User: The surface in question is a patch on a CAP domain-containing protein from Priestia, where helix, strand and loop segments come together under a nanobody. I have both starting sequences, each numbered sequentially along its own chain.
Target: MKSRSSKSKRIANSVTEYQSKKSRISKVSNSADFSFPHQSFQEQVVALVNVERKRPDIAPLMINLNLSKVANLKAADMRDNNYFSHYSPQYGTPFEMLKNFGGSYQYAAENIAAGYITPQAAFEGWKNSPSHYASMLNANYKYTGIGYVLGLESNRYKAYWVQLFKG
Starting nanobody: QVQLVESGGGLVQAGDSLRLSCAASGLTFSRYYMGWFRQAPGREREFVASINSDGSSAYGTDSVKGRFAISRDNAKNTMYLQMNSLKPEDTAVYYCAADRGDSGGGEESYWGQGTQVTVSS

Predicted structure:
């Protein structure tokens, strides 16, 4: 029997954006109804993040279904187009994706990871990276969404993860 | 050479129980997070349950809560999935996964080759 080996695991640096107050459109759209094949991963990762936020007494993040749809779109984009980057050749930056699909925000960030298969492992990978962990603890974010897809045989990585944050 | 070998699958009736085992070799088992995934024909592989490296914390997908339990025995380098009250919807190939997600770079993850579970109505 052969185990499938991941040659590497990667965590891209977190990217953050602050938009001026004049760009505040506060409503999240839930009009698109996409499939959420790994919704339990979303709940597990968010629960782990909220344990970390509780220790410094930071309000828990709330799962936003539309944000999870955007995160899953990004994860599938990385899988299907075989790249690992905050920049999508098709959709642009995470902030362009949020502007186009994710509703309004004043503050936003994206964490991505590849190669981790289990939710605990992906979370620990982000937790052990100072920039990714800072995004998890940033008190300006109120909402989060998780995207997760398993890799295809043709992909370099066994799985792709996206966490989006906004406030 | 890392190997994950699943066993304990089979053909059973709805309502029956099975216990799957995943025997690991070629790795330091106690440093790995472990998981079970399953894949039904024509569907994507999906998460079932996972357990942290010392077995103190475990998670399972909603469809198996209350019916399945994950455990591990680090002295035997083995993870288990106890599957009770099996339903035809649980029919799938079940895969063991090993994942060492605590460091940046150089960490490995592995799949087993799977064991078939078939639940007839």
């Amino acid at each position: 029997m052969k185990s499938r080996s991941s040659k590497s695991k990667r965590i891209a640096n977190s990217v953050t954006e602050y938009q001026s107050k004049k760009s505040r459109i506060s409503k999240v759209s839930n009009s698109a109804d996409f499939s959420f094949p790994h919704q339990s991963f979303q709940e597990q990762v968010v629960a782990l993040v909220n344990v970390e936020r509780k220790r410094p007494d930071i309000a828990p993040l709330m799962i936003n279904l539309n944000l999870s749809k955007v995160a899953n779109l990004k994860a599938a984009d990385m899988r299907d187009n075989n790249y690992f980057s905050h920049y999508s050749p098709q959709y642009g930056t995470p902030f362009e994706m949020l502007k186009n699909f994710g509703g309004s925000y004043q503050y936003a960030a994206e964490n991505i990871a590849a190669g981790y298969i289990t939710p605990q492992a992906a979370f620990e990978g982000w937790k052990n990276s100072p920039s990714h962990y800072a995004s998890m603890l940033n008190a300006n974010y109120k909402y989060t969404g998780i995207g997760y897809v398993l890799g295809l045989e043709s992909n370099r990585y066994k799985a792709y993860w996206v966490q989006l944050f906004k406030g | 050479q890392v190997q994950l070998v699943e066993s304990g699958g089979g053909l059973v009736q709805a309502g029956d129980s099975l216990r799957l085992s995943c025997a690991a070799s070629g790795l330091t088992f106690s440093r790995y997070y472990m998981g079970w995934f399953r894949q039904a024909p024509g569907r994507e592989r999906e998460f079932v349950a996972s357990i942290n490296s010392d077995g103190s914390s475990a998670y399972g997908t909603d469809s198996v809560k209350g019916r399945f339990a994950i455990s591990r025995d680090n002295a035997k380098n083995t993870m288990y999935l106890q599957m009770n009250s099996l339903k035809p919807e649980d029919t799938a190939v079940y895969y063991c996964a090993a994942d060492r997600g605590d460091s940046g770079g150089g960490e490995e993850s592995y799949w087993g080759q799977g064991t078939q579970v078939t639940v007839s109505s």
What does the nanobody touch there?

Reply: Three kinds of ground. One is a helical stretch with the target's Phe41, Gln44, Gln120, Ala121 and Glu124, which meets the binder's Tyr33, Phe47 and Tyr59. The second is a nonpolar area around the target's Ile117 and Leu150, facing the binder's Phe37, Ala97 and Trp111. The third is basic: the target's Lys9 forms a salt bridge with the binder's Asp99, and Lys158 lies near Ser109. The binder's Ser50 sits between these areas, against Thr118 and hydrogen-bonded to Gln120. All of this is computed, not measured: the structures are models, and each substitution's effect is inferred from how a structure prediction model scores the interface.

User: First step, two CDR3 substitutions together: A97Y and E108D. Can the pair be regarded as beneficial for engagement of the target?

Reply: No, it is predicted to be detrimental, so the starting design remains the best design so far. Ala97 rests against the target's Ile117, and Glu108 only grazes Lys9. With both changed, the model no longer settles on a trustworthy pose, so the new contacts are unknown. Tyrosine may simply be too large for alanine's place, but the pair doesn't show which substitution does the damage.

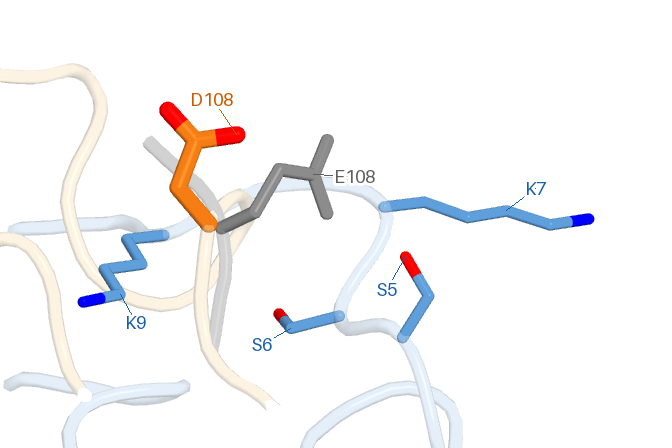
The E108D substitution near the target's Lys7 and Lys9, with the old side chain in gray, the new one in orange and the target's residues in blue. Only one of the repeated predictions is pictured each time, with dashes for its possible hydrogen bonds; the text goes by what most predictions agree on, which may be fewer bonds.

User: Next, Y33D in CDR1 with E108K in CDR3. Does this pair do anything to binding at all?

Reply: Yes, it is predicted to weaken it, and neither substitution is kept. Tyr33 lies against the target's Gln120, Ala121 and Glu124, while Glu108 is at the edge of Lys9. Both changes plausibly set like charges near each other: Asp33 by Glu124, and Lys108 by Lys9. That is an inference, since the variant's pose is too uncertain to read.

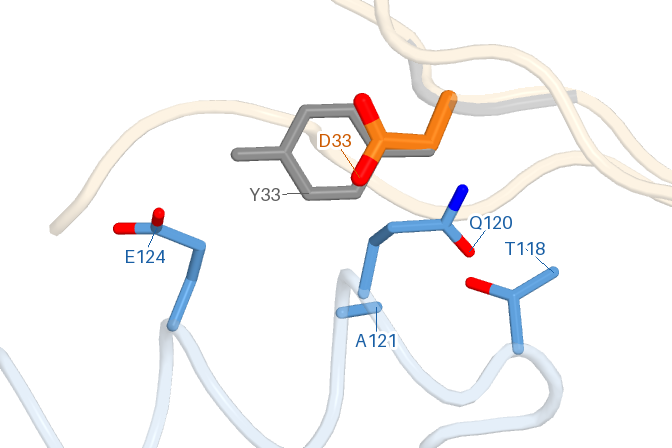
The Y33D substitution beside the target's Gln120, Ala121 and Glu124.

User: Now a single substitution in CDR2, N52S. Is this variant a stronger binder?

Reply: No, it is predicted to bind about as well, and the best design so far stays unchanged. Asn52 makes only slight contact with the target's Gln120, and so does Ser52. The modelled pose shifts a little: the binder's Ala58 now meets the target's Phe36, and Asp62 moves away from the like-charged Glu43. With so little resting on position 52, trading one small polar residue for another probably costs nothing.

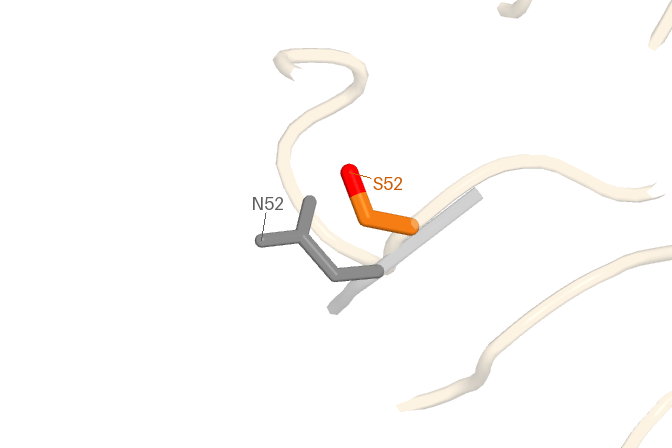
The N52S substitution, with no target residue close enough to be drawn.

User: S50M in CDR2 and S109E in CDR3, together. Would they hurt how this binder sticks to the target?

Reply: Yes, they're predicted to hurt badly, and both are dropped. Ser50 touches the target's Thr118 and hydrogen-bonds to Gln120. Ser109 sits against Ile117, its side chain bonding to the backbone of Gly115 and its own backbone to Lys158. Each small polar serine gives way to something much larger, which may not fit. The model offers no reliable pose for the pair, so the blame can't be divided.

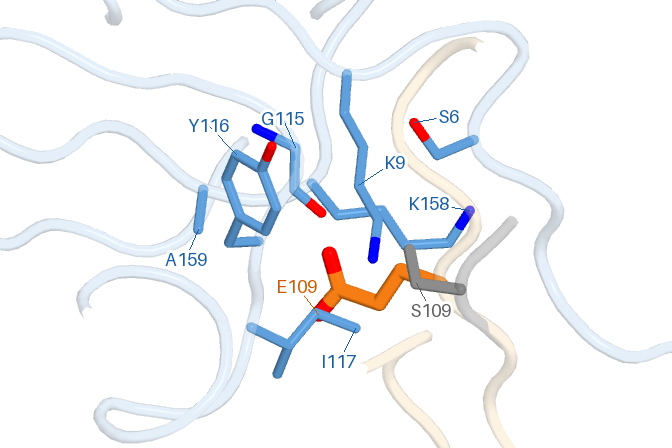
The S109E substitution near the target's Lys9, Gly115, Ile117 and Lys158.

User: Y33F and G35R, both in CDR1. Would this variant outcompete the best design so far for the target?

Reply: No, plausibly it would lose, going by the prediction, and the starting residues stay. Tyr33 has the same contacts with the target's Gln120, Ala121 and Glu124 as before, whereas Gly35 has no steady contact with the target. Phe33 keeps the aromatic ring and loses only the hydroxyl; Arg35 adds bulk and charge where there was no side chain. The larger change is a reasonable suspect, but without a dependable pose it remains a suspicion.

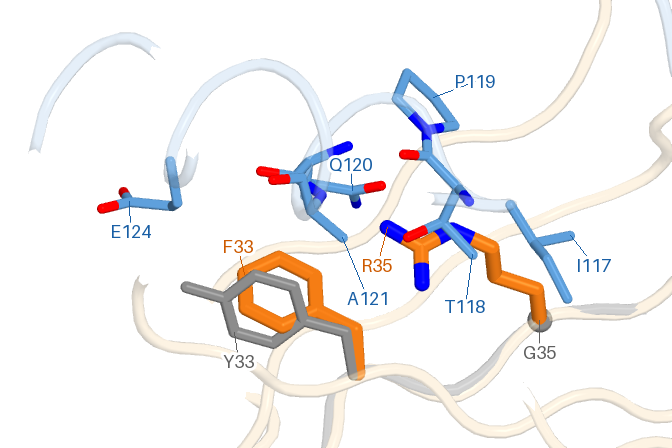
The Y33F and G35R substitutions near the target's Thr118, Gln120, Ala121 and Glu124.

User: S50R with Y110S. Tell me plainly whether the pair helps or harms the binder's binding.

Reply: Harms, according to the prediction, and the best design so far is still the starting one. Ser50 again gives up its place against the target's Thr118 and its hydrogen bond to Gln120, while Tyr110 has only light contact with Ile117 and Lys158. A long, charged arginine seems a poor match for a spot held by a small serine. How the pair would sit is not resolved, and Y110S may contribute too.

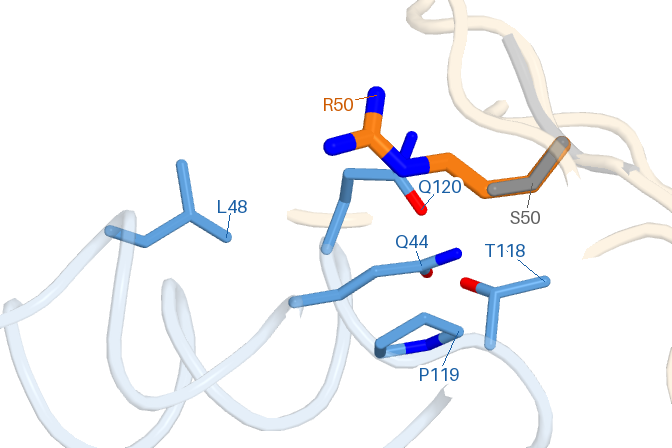
The S50R substitution facing the target's Gln44, Thr118, Pro119 and Gln120.

User: A lone substitution in CDR2, Y59Q. Can it be regarded as beneficial for engagement of the target?

Reply: No, it is predicted to be detrimental, and Tyr59 is retained. That tyrosine lies across the target's Gln44 and Gln120, with Leu48 nearby. Glutamine is polar and lacks the aromatic ring, so it probably covers this patch less well. Because this substitution stands alone, the loss belongs to it, even though the model gives no firm pose to show the new contacts.

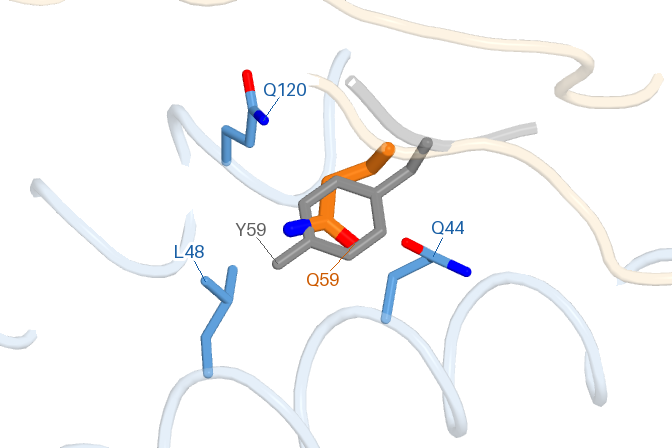
The Y59Q substitution beside the target's Gln44, Leu48 and Gln120.

User: Y33I and Y59L, made together. Do they do anything to binding at all?

Reply: Yes, they're predicted to strengthen it, by a large margin. Both carry forward, making this the best design so far. Ile33 still rests on the target's Gln120 and Ala121 but no longer on Glu124, and Leu59 keeps Gln44 and Gln120. The pose shifts, and elsewhere the binder's Gly60 gains a backbone hydrogen bond to Gln44 and Glu108 a salt bridge with Lys158. Compact nonpolar side chains may suit this helical surface better than tyrosines, though the two substitutions aren't separated.

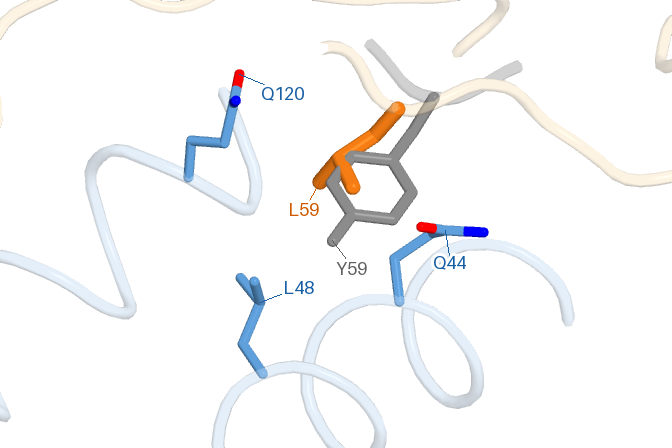
The Y59L substitution against the target's Gln44, Leu48 and Gln120.

User: On that design, D99Y and D102G in CDR3. Is this variant a stronger binder?

Reply: No, it's predicted to be a far weaker binder, and both aspartates stay. Asp99 has a salt bridge with the target's Lys9, hydrogen bonds to Thr118 and to the backbone of Ile117 and Thr118, and contacts with Tyr116 and Ala121. Asp102 has no steady contact with the target. Tyrosine can't supply the negative charge that pairs with Lys9, which likely matters most here, though the pair was not split and its pose is unclear.

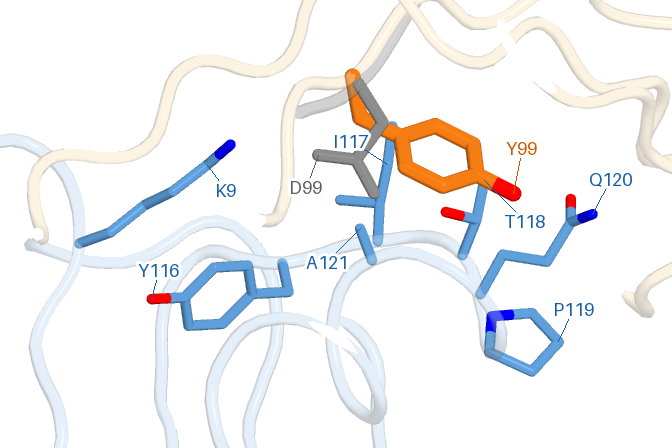
The D99Y substitution near the target's Lys9, Tyr116, Ile117 and Thr118.

User: A97E and E107D, also both in CDR3. Would they hurt how this binder sticks to the target?

Reply: Yes, they're predicted to hurt severely, so neither is kept. Ala97 lies against the target's nonpolar Ile117, and Glu107 hydrogen-bonds to Lys9 through its backbone. E107D preserves the charge, while A97E puts a larger, charged side chain beside Ile117, a likely mismatch. The model can't place the variant with any assurance, so this doesn't clear E107D.

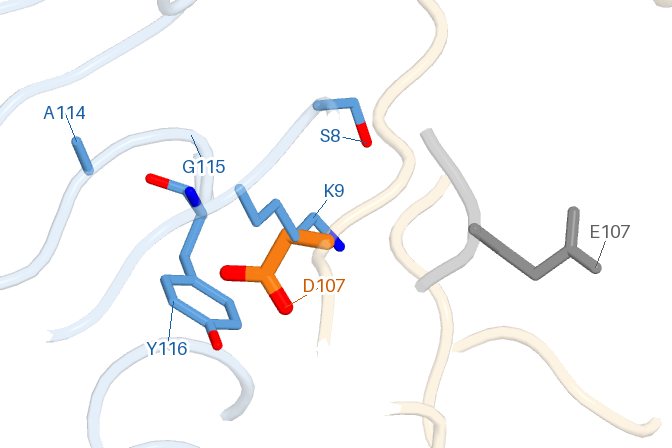
The E107D substitution near the target's Ser8, Lys9 and Gly115.

User: I33V, on its own. Would this variant outcompete the best design so far for the target?

Reply: Plausibly not; the prediction has them evenly matched, and Ile33 stays. Isoleucine touches the target's Gln120 and Ala121; valine, after a small shift in pose, touches Thr118 and Gln120. The two side chains are both nonpolar and similar in size, which probably explains why so little changes.

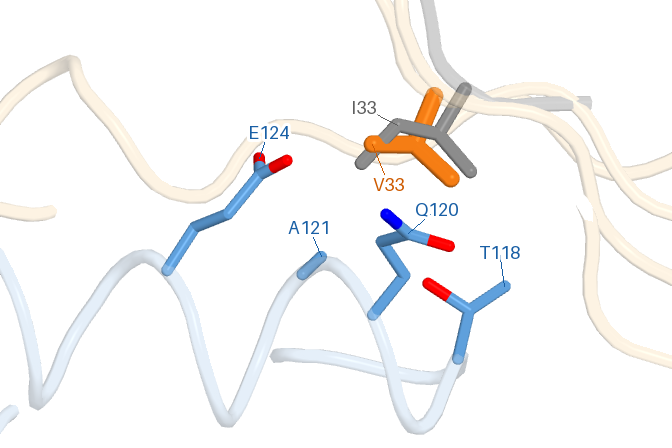
The I33V substitution beside the target's Thr118, Gln120 and Ala121.

User: S57F and L59I, neighbors in CDR2. Tell me plainly whether they help or harm the binder's binding.

Reply: They help, the prediction says, and both join the best design so far. Ser57 only brushes the target's Gln120; Phe57 lies against Leu48, and its backbone hydrogen-bonds to Gln120. Leu59 covers Gln44 and Gln120, and Ile59 covers those plus Phe41 and Pro119. More nonpolar surface against nonpolar target residues is the likely benefit, but the share due to each substitution is unknown.

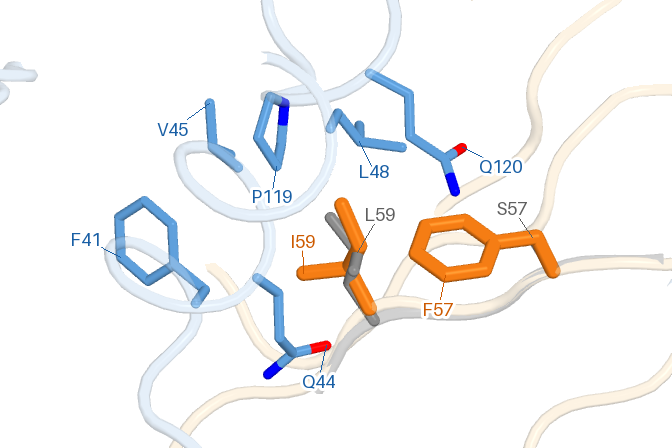
The S57F and L59I substitutions over the target's Phe41, Gln44, Leu48, Pro119 and Gln120.

User: D99I and S103T in CDR3. Can this pair be regarded as beneficial for engagement of the target?

Reply: No, it is predicted to be strongly detrimental, and the best design so far is unchanged. Asp99 still holds the salt bridge to the target's Lys9 and its hydrogen bonds around Ile117 and Thr118, while Ser103 makes marginal contact with Asn128. Isoleucine has neither charge nor polar groups to replace those bonds. S103T is a milder swap, but the pair comes without a usable pose and its effects can't be separated.

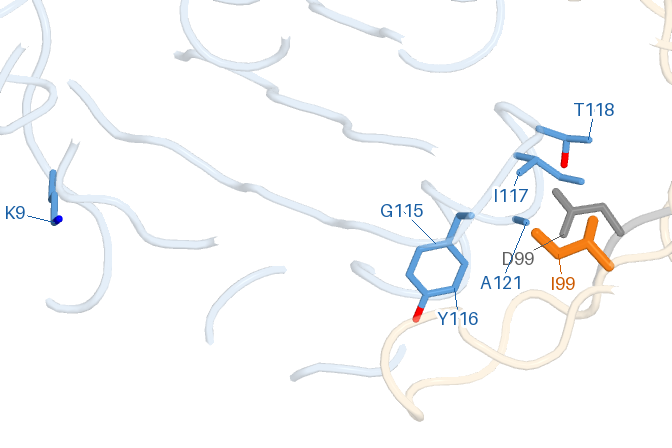
The D99I substitution near the target's Lys9, Ile117, Thr118 and Ala121.

User: A58P, a single substitution in CDR2. Does it do anything to binding at all?

Reply: Yes, it is predicted to strengthen it, and Pro58 carries forward. Ala58 touches the target's Phe34; Pro58 leaves that contact and only skims Gln44 and Gln120. Its neighbors gain instead: Ser50 adds a backbone hydrogen bond to Gln120, Asn52 settles against Gln120, and Phe57 reaches Ala47. Trp111 meanwhile loses contact with Leu150 and Lys158. With gains and losses both present, the contacts don't fully explain the improvement.

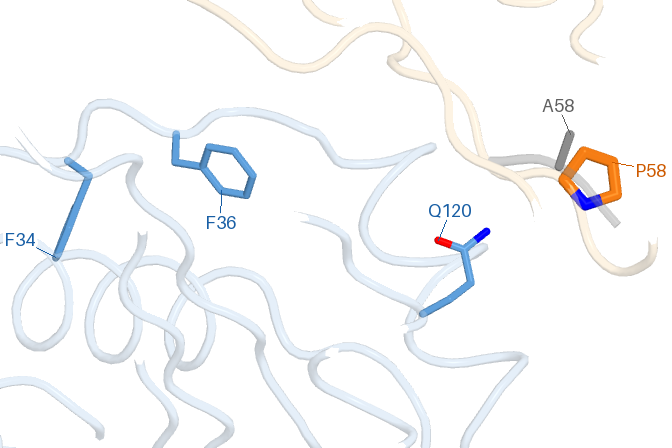
The A58P substitution near the target's Phe34, Phe36 and Gln120.

User: S50H with G105H. Is this variant a stronger binder?

Reply: No, it's predicted to be a much weaker binder, and both positions revert. Ser50 now holds the target's Gln120 through its backbone as well as a further hydrogen bond, and it touches Thr118. Gly105 pairs backbone to backbone with Lys9. Histidine is far bulkier than either residue, so crowding is a fair inference at both places. No clear pose emerges to tell them apart.

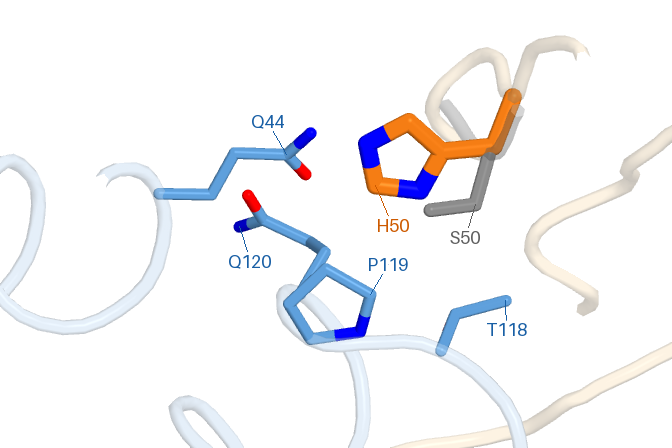
The S50H substitution facing the target's Gln44, Thr118, Pro119 and Gln120.

User: S50D, this time alone. Would it hurt how this binder sticks to the target?

Reply: Yes, it's predicted to hurt a great deal, and Ser50 remains. Here the local contacts look rich: Asp50 hydrogen-bonds to the target's Gln44 and to the backbone of Gln120, and touches Thr118 and Pro119. Elsewhere, however, the binder's Phe37 loses Ile117 and Leu150, Ile33 loses Thr118, and Asp62 comes near the like-charged Glu43. Lost nonpolar contact may outweigh the new bonds, though the contacts alone don't prove it.

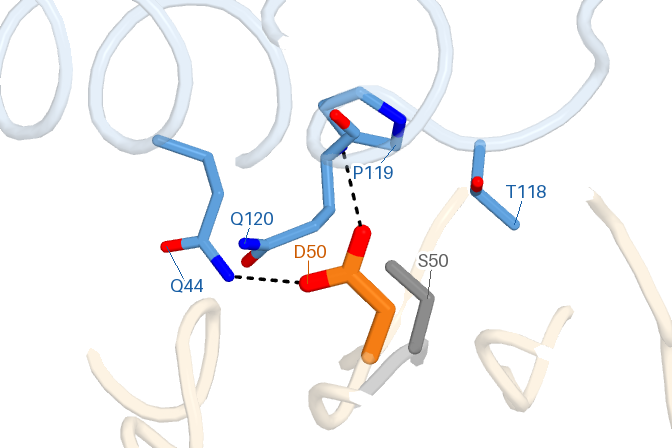
The S50D substitution with the target's Gln44, Thr118, Pro119 and Gln120.

User: N52S again, now paired with S109W in CDR3. Would this variant outcompete the best design so far for the target?

Reply: No, plausibly it would lose by a wide margin, as the prediction has it, and neither is adopted. Asn52 lies against the target's Gln120. Ser109 hydrogen-bonds to Lys9, touches Ile117 and reaches Lys158 through its backbone. N52S alone was neutral in the starting design, so the bulky tryptophan in place of a small serine is the likelier problem. Still, Asn52 has more contact now than it had then, and the pair's pose is not trustworthy.

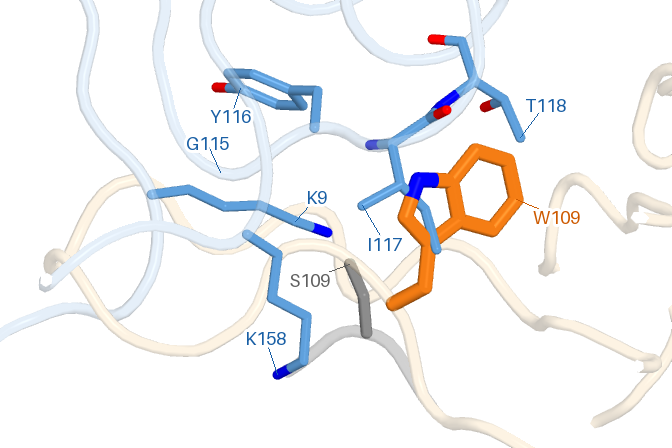
The S109W substitution near the target's Lys9, Gly115, Ile117 and Lys158.

User: S50P, by itself. Tell me plainly whether it helps or harms the binder's binding.

Reply: Harms, and heavily, by the prediction; serine keeps its place. Ser50 touches the target's Thr118 and holds Gln120 through two hydrogen bonds, one from its backbone. Proline's nonpolar side chain can't hydrogen-bond, so part of that hold is probably lost. The model gives no secure pose to confirm it.

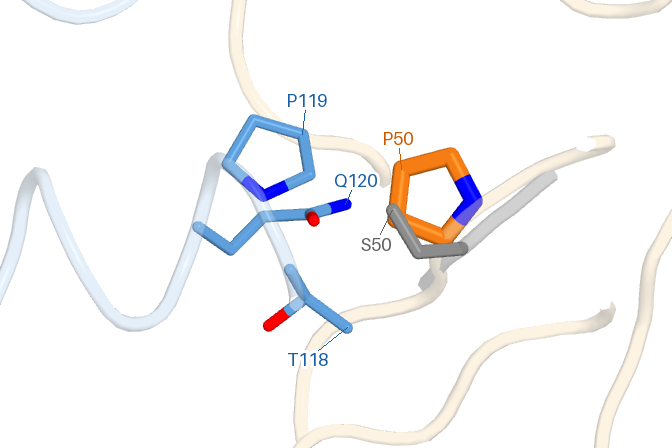
The S50P substitution near the target's Thr118, Pro119 and Gln120.

User: Where does that leave the best design overall?

Reply: It is the starting nanobody with four substitutions, Y33I, S57F, A58P and Y59I, and it is predicted to be far better than the start. Whether it really binds is unknown.
Final nanobody: QVQLVESGGGLVQAGDSLRLSCAASGLTFSRYIMGWFRQAPGREREFVASINSDGSFPIGTDSVKGRFAISRDNAKNTMYLQMNSLKPEDTAVYYCAADRGDSGGGEESYWGQGTQVTVSS

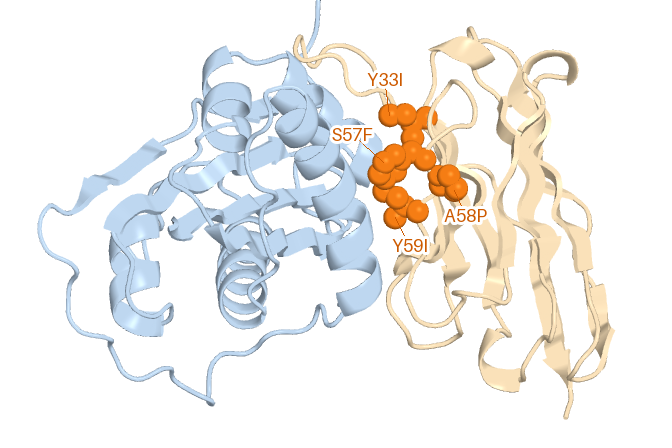
The whole modelled complex, with the target in pale blue, the binder in pale orange and the substituted side chains as orange spheres.

User: So what does this target want from a binder?

Reply: The predictions favor nonpolar side chains over the helical patch. Position 33 does well with isoleucine or valine, against the target's Thr118, Gln120 and Ala121. Position 59 favors leucine or isoleucine near Phe41, Gln44 and Pro119, and glutamine there is predicted to cost binding. Phenylalanine at 57 looks useful against Ala47 and Leu48, though it arrived together with L59I. Proline at 58 helps on its own, for reasons the contacts leave open.

Position 50 favors a small serine beside Thr118 and Gln120. All five replacements are predicted to be worse, and aspartate and proline fail there unaided. In CDR3, the predictions favor keeping an acidic Asp99 for Lys9, a small Ser109 near Ile117 and Lys158, and a small Ala97 against Ile117, but every test of those three came in a pair, so that advice is less certain. The same doubt covers Glu108, whose salt bridge with Lys158 is a reason to keep it. What to avoid, then, is bulk or charge at 50, polarity at 59, and the loss of negative charge opposite the target's lysines.